An antibody Fv against an RNA methyltransferase from Nitrososphaerota

A tryptophan on a short helical stretch, with glutamates and an arginine close by, was the landmark of the site examined on this RNA methyltransferase from Nitrososphaerota. All structures and binding effects described here were predicted by computation, and none was measured at the bench.

The target sequence, possibly a single domain of the enzyme: MRKFNLIVTTLRGQENLAAIELEDLLRSLGDESPQVSLTSVAGLITARTNLDPFEVINKVREIIKEEPWRIGNLMRLIPIEEVVESNLEEISQVVEKLSSKIPEDATFRITIEKRHTSLSSSEIIEMAAKKVNRKVNLKNPDWIILIEVVGAFTGISVIKPDQILSIAKLQKIR

The starting Fv: VH: QVQLVQSGAEVKKPGASVKVSCKAFGYTFTNYRSHWVRQAPGQGLEWVGWIMINNGKTNYAQKFQGRVTMTRDTSISTAYMELSRLRSDDTAVYYCARHKWFLRPKLIWGQGTMVTVSS VL: DIQMTQSPSSVSASVGDRVTIACRASESINFGLNWYQQRPGKAPQLLIYAGQLLESGVPSRFSGSGSGTDFTLTINSLQPEDFATYYCQQFKGELWTFGGGTKLEIK

Predicted complex (target, then binder):
């Protein structure tokens, strides 16, 4: 459970229904034993899947494109590459490790979401940014270093801007 | 007001087929599952299957595989359930129920259709 | 298919009583359980969905609990309109299975 590779958002109070739907979805994509967990944060659930979470994002995007009715209780899917304890040192070490995904000539920004923590966003950014030898672009980054604090554990990913899937927005368009 | 109106009661002989209709009123009928549930007199509820209105995909309970066919006609907002090779233990009230997928699992039920199978 | 075992099959109770109805799944269904009320001659009505969530318009004297394989419907302070038959129903994997029902009768 502490090693989740997906964070999924839902409406407050609908977490049970969202958990059922996410488990069914991951099974339909080929995961025989997905591990979906509720969190102490309203409207937030997590999963550990043996599928590539980035491929899950791609496959779900195609599902919504062709069958938008198939997903009713999941709002956003967020891919997570590493999970660590929520402290500045462990966060900055993982950011350094994952920053190698960013090409030398590409730009980045750090994006933080915090839940149930006393960690300072400015302190996280200062410690993590020191570890990333790339150019910063706050408005139009090529890459996002995503830091998702969920109480005692923090999920970290290095992603392209479009690799967070907003299911609700896609369903409105269609 | 969303309403499901089913076809009238049917009396059939063993070996015949029956086709029950379920028409939706007061709502757009496109992104939706239509479930069928039956209840024999004095007995509990038994799920028969569902059809996805948009694409016609179906899923049937194992007990009914090979005897049930569910279809729909989106132009008149109607779902159908056909049960073949009827036997006396198919005597039941057949309900359609509608699952509103993208908001929550709210169910709206038809009034039921009595199907009596007797010789 | 996932089998649902519902107990008791019937219960006699008085207005004001607390009634508890149990439902057990043959395998884990996580939160994938609904509770329905059916009055004589009427279609079933959803009470509780996803194990614990109260459907809109349902009185707060109804509550659901449980996850995995063991689920409970509780009616606190029974009212005259609550005398009906209650069904649990699993919906994991898009296939539905109903429990055998519990008839709640006035004592």

Residues are numbered sequentially along each chain, not by an antibody scheme. Binder residues carry the label VH or VL, and all others belong to the target.

At the outset that tryptophan, Trp69, lay against VH Asn31 and VH Asn54. A second helix presented Asn16, Leu17 and Ile20, mainly to VL Phe31, VL Tyr49, VL Ala50 and VL Phe91, and continued into the acidic pair Glu23 and Asp24. Each step was made on the best design so far, the incumbent, and judged against it.

1. VH p.Asn31His + VL p.Gly32Arg left predicted binding about the same, and the incumbent stayed. In CDR-L1, the glycine had only grazed Ile20, whereas the arginine lay against it and formed salt bridges with Glu23 and Asp24. In CDR-H1, however, the histidine kept little of the asparagine's contact with Trp69. Leu17 also exchanged VL Phe91 for VL Leu53 as a partner, so gains and losses may have cancelled.

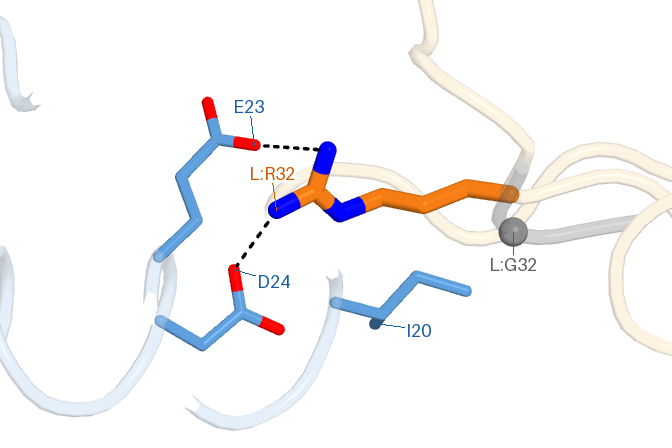
VL p.Gly32Arg beside Ile20, Glu23 and Asp24, with the old side chain gray, the new one orange and target residues blue. These views use one predicted model apiece and draw its polar contacts as dashes; the description keeps to bonds found in a majority of the models.

2. VH p.Phe102Ser was predicted to weaken binding and was discarded. This CDR-H3 phenylalanine had merely brushed Gly72, yet the serine variant could not be placed reliably on the target. So light a contact did not explain the loss, although the ring may have supported the loop in this design.

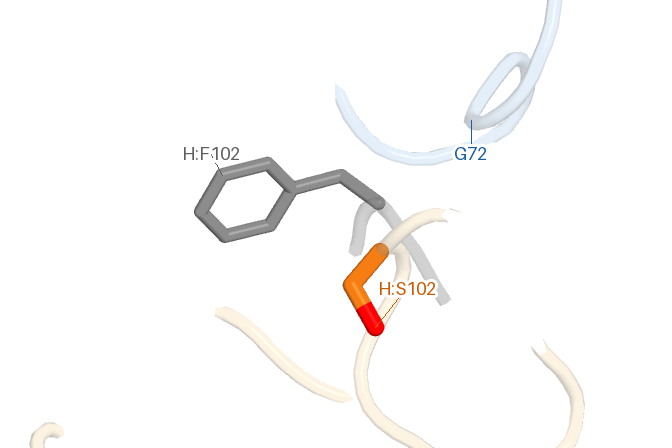
VH p.Phe102Ser near target Gly72.

3. VH p.Asn31His + VH p.Lys100Pro + VL p.Gly32Arg outperformed the incumbent in silico and replaced it. VL Arg32 again engaged Ile20, Glu23 and Asp24, and this time VH His31 rested on Trp69. The Fv shifted: VH Trp101 reached Arg70, VH Asn54 left Trp69 to hydrogen-bond with Glu67, VL Ala50 lost its backbone bond to Asn16, and VL Phe91 left Leu17. Only the proline distinguished this variant from step 1. Since neither it nor the lysine made lasting contact with the target, it probably acted by shaping CDR-H3.

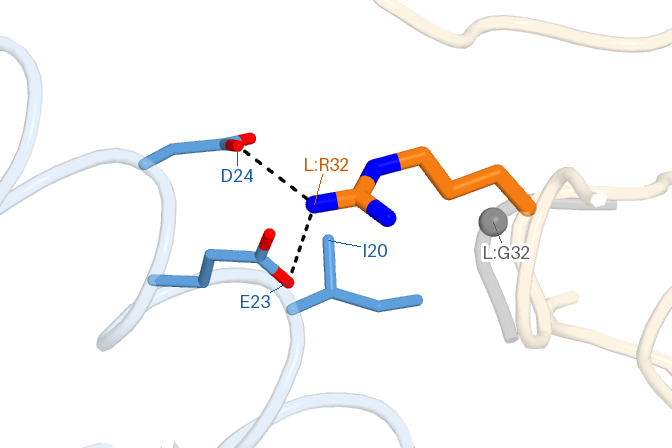
VL p.Gly32Arg with target Ile20, Glu23 and Asp24.

4. VH p.Trp101Asp + VH p.Arg104Thr gave a far poorer predicted binder and was dropped. In CDR-H3, VH Trp101 had lain against Trp69 and Arg70, while VH Arg104 had skimmed Gly72 and Asn73. The variant had no dependable binding geometry. Exchanging a broad ring for a short carboxylate plausibly cost packing, but the two mutations were not tested apart.

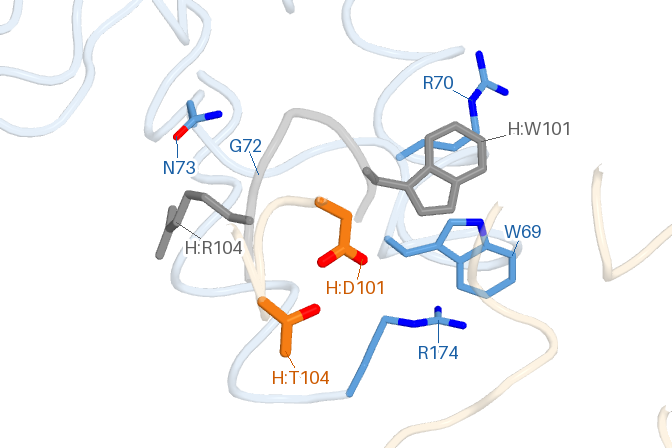
VH p.Trp101Asp + VH p.Arg104Thr among target Trp69, Arg70, Gly72 and Asn73.

5. VH p.Arg104Asn made no appreciable difference in silico and was not retained. The arginine's faint contacts with Gly72 and Asn73 disappeared, and the shorter amide found no stable partner. A long, positive side chain therefore seemed dispensable here, which cast more suspicion on the loss of VH Trp101 in step 4.

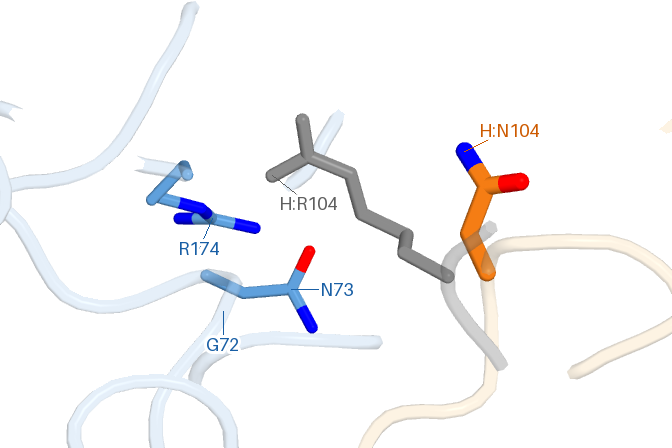
VH p.Arg104Asn near target Gly72, Asn73 and Arg174.

6. With VH p.Phe102Leu + VL p.Phe31Leu + VL p.Phe91Asp, the Fv was predicted to bind far worse, and the incumbent stood. In that incumbent VH Phe102 pressed against Glu21 and Arg70, VL Phe31 against Asn16 and Leu38, and VL Phe91 of CDR-L3 against Ile20. Without the three rings, no convincing complex emerged. A charge beside the nonpolar Ile20 may have been especially costly, though no single mutation could be blamed.

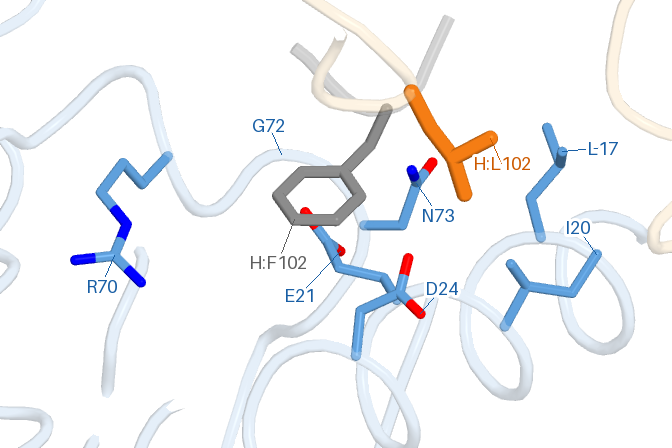
VH p.Phe102Leu with neighbouring target residues, including Glu21, Arg70, Gly72 and Asn73.

7. VH p.His31Thr + VH p.Leu103Val + VL p.Tyr49His underperformed severely in silico and was rejected. VH His31 had covered Trp69, and Leu17 had been met closely by the framework residue VL Tyr49 and lightly by VH Leu103 of CDR-H3. Each replacement was smaller and may have fallen short of these hydrophobic surfaces, but the variant's placement was too uncertain to tell.

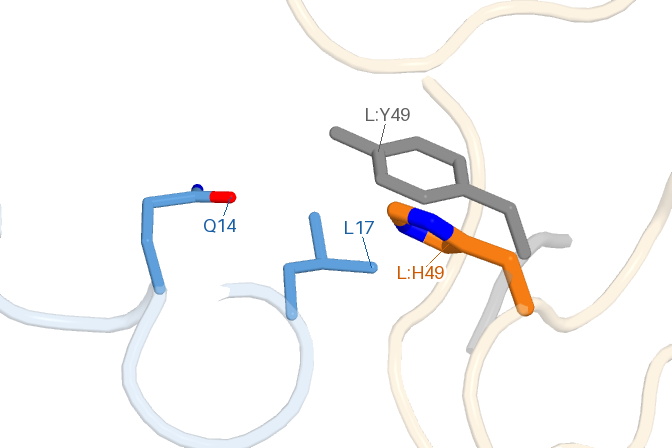
VL p.Tyr49His beside target Gln14 and Leu17.

8. VL p.Ala50His was predicted to weaken binding greatly and was set aside. This CDR-L2 alanine had sat just within reach of Asn16, Leu17 and Ile20, and the histidine variant found no well-defined fit. The likeliest reading was that a space suited to a methyl group could not admit an imidazole ring.

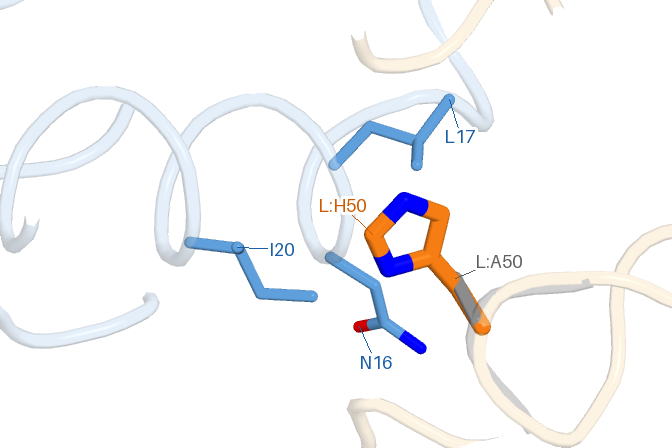
VL p.Ala50His laid onto the earlier design's pose, with target Asn16, Leu17 and Ile20.

9. VL p.Leu53His produced a better predicted binder, which became the incumbent. The histidine, also in CDR-L2, preserved the leucine's packing on Leu17 while adding both packing and a hydrogen bond with Asn16. The backbone of VL Ala50 regained its bond to Asn16, although VH Asn54 lost its bond to Glu67. A flat ring with polar nitrogens apparently suited this boundary between an amide and a hydrocarbon side chain.

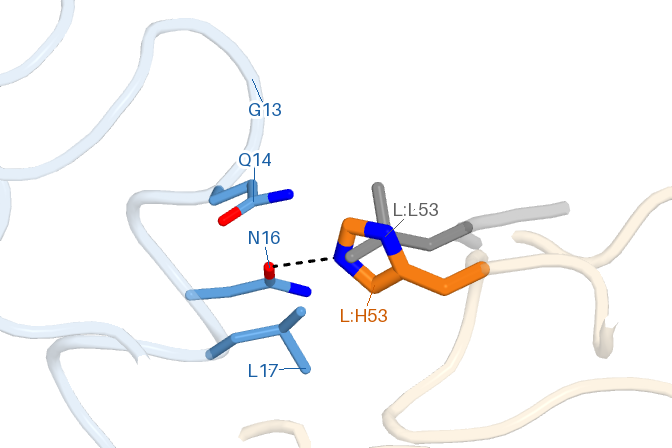
VL p.Leu53His with target Gly13, Gln14, Asn16 and Leu17.

10. After VH p.Leu107Glu, predicted binding was essentially unchanged, so the leucine remained. Neither side chain at this CDR-H3 position held a consistent target contact. The hydrogen bond between VH Asn54 and Glu67 returned without evident benefit.

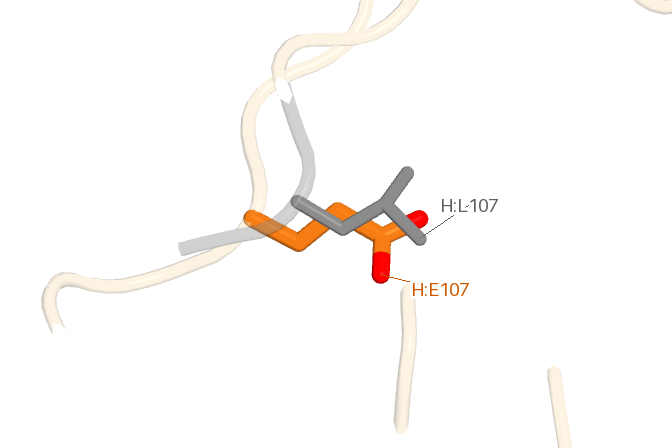
VH p.Leu107Glu, with no target residue close enough to be drawn.

11. VH p.Phe102Ser + VL p.Asn30Arg was predicted to strengthen binding, and both mutations were kept. In CDR-L1, an asparagine with no persistent contact gave way to an arginine that formed a salt bridge with Glu23 and hydrogen-bonded to the backbone of Val36. VH Ser102 surrendered the ring's packing on Glu21, Arg70, Ile71 and Gly72, and bonded to Asn73 through its own backbone. Asn16 lost its hydrogen bonds to VL Ala50 and VL His53. Because the serine alone had hurt in step 2, the arginine may have outweighed its cost, or the intervening changes may have made it tolerable.

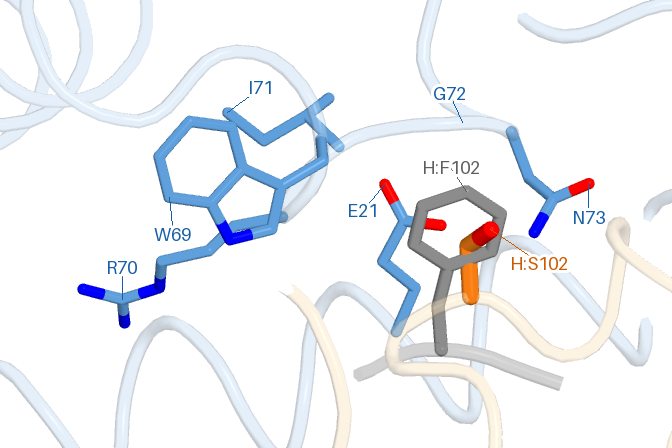
VH p.Phe102Ser beside target Glu21 and the stretch from Trp69 to Asn73.

12. The variant carrying VH p.Asn54Tyr + VH p.Trp101Glu + VL p.Phe31Trp was predicted to bind better and took over as incumbent. In CDR-H2, VH Tyr54 spread across Glu67 and Trp69, where the asparagine had scarcely reached Glu67. VH Glu101 stayed against Trp69 but gave up Arg70. VL Trp31 added Ile20 to the phenylalanine's contacts with Asn16 and Leu38. VH Leu103 also settled on Ile20, and both lost bonds to Asn16 returned. The larger rings plausibly improved coverage, though individual contributions were unresolved.

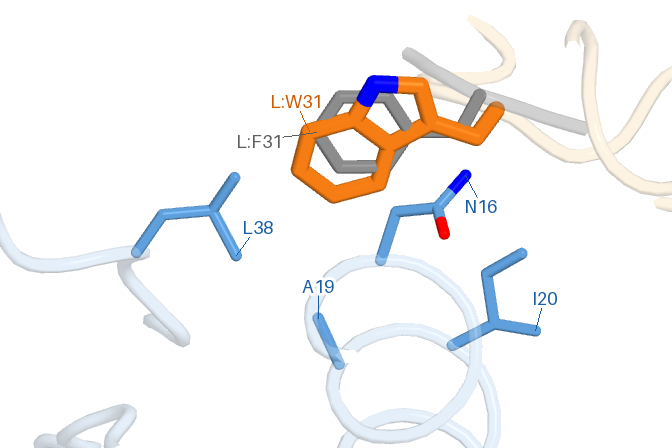
VL p.Phe31Trp with target Asn16, Ala19, Ile20 and Leu38.

13. VH p.Leu107Glu + VL p.Gln52Asn outperformed the incumbent in silico and was carried forward. In CDR-L2, the glutamine had hardly touched Asn16, whereas the shorter asparagine hydrogen-bonded to it. VH Glu107 again had no regular partner, though VH Arg104 drew against Gly72. The neutral result of step 10 pointed to VL Asn52 as the likelier contributor, with the caveat that the background had since changed.

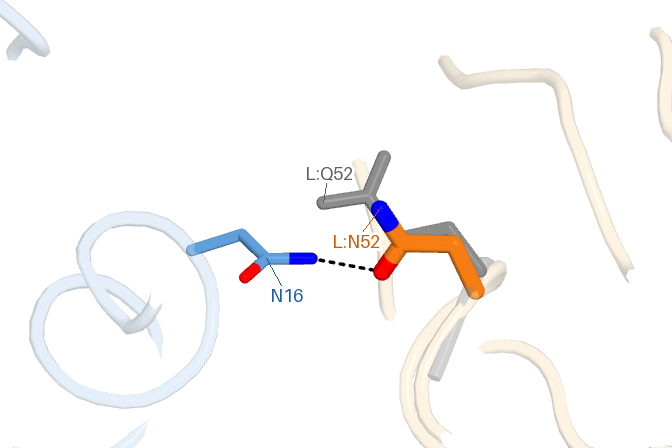
VL p.Gln52Asn beside target Asn16.

14. VH p.Glu101Val + VL p.Trp31Phe + VL p.Leu95Thr yielded a much poorer predicted binder and was not adopted. VH Val101 kept Trp69 and added Arg70, but VL Phe31 lost Leu38 while retaining Asn16, Ala19 and Ile20. VL His53 moved its hydrogen bond from Asn16 to the backbone of Gly13. VL position 95, in CDR-L3, had no sustained contact before or after. The losses at Leu38 and Asn16 offered a possible, perhaps partial, explanation.

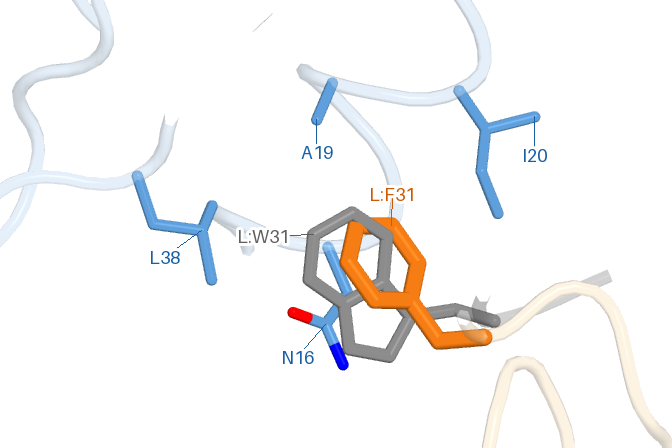
VL p.Trp31Phe with target Asn16, Ala19, Ile20 and Leu38.

The design from step 13 was the best overall. It was predicted to bind far better than the starting Fv, and its interface was modelled with confidence.

Its sequence: VH: QVQLVQSGAEVKKPGASVKVSCKAFGYTFTHYRSHWVRQAPGQGLEWVGWIMIYNGKTNYAQKFQGRVTMTRDTSISTAYMELSRLRSDDTAVYYCARHPESLRPKEIWGQGTMVTVSS VL: DIQMTQSPSSVSASVGDRVTIACRASESIRWRLNWYQQRPGKAPQLLIYAGNHLESGVPSRFSGSGSGTDFTLTINSLQPEDFATYYCQQFKGELWTFGGGTKLEIK

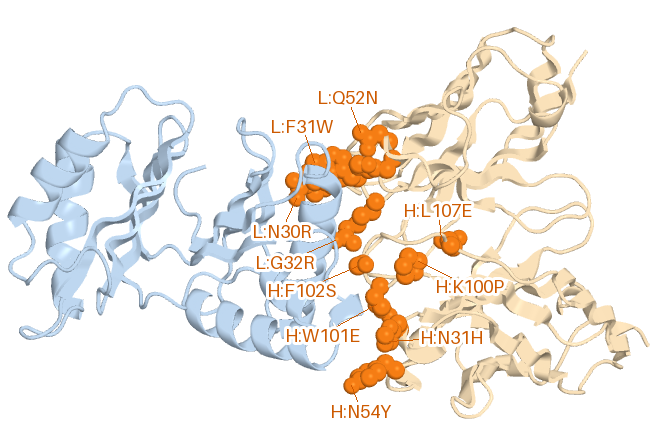
The whole final complex, with the target pale blue, the binder pale orange and side chains that differ from the start as orange spheres.

Taken together, the predictions favored a binder that matched each part of the helix running through Asn16 to Asp24. Its acidic end suited long, positive side chains, with VL Arg30 and VL Arg32 at Glu23 and Asp24, although those salt bridges brought gains only alongside other mutations. Its nonpolar surface called for bulky hydrophobic groups: VL Trp31 spanning Ile20 and nearby Leu38, VL Phe91 and VH Leu103 on Ile20, and VL Tyr49 on Leu17. Asn16 suited compact hydrogen-bonding partners, namely VL Asn52, VL His53 and the backbone of VL Ala50. Across the site, the preferred design set the rings of VH His31 and VH Tyr54, together with VH Glu101, against Trp69, while VH Pro100 probably shaped the loop that met Gly72 and Asn73. The predictions argued against bulk at VL position 50, against shrinking several packing residues at once and, less certainly, against aspartate facing Ile20 or Trp69.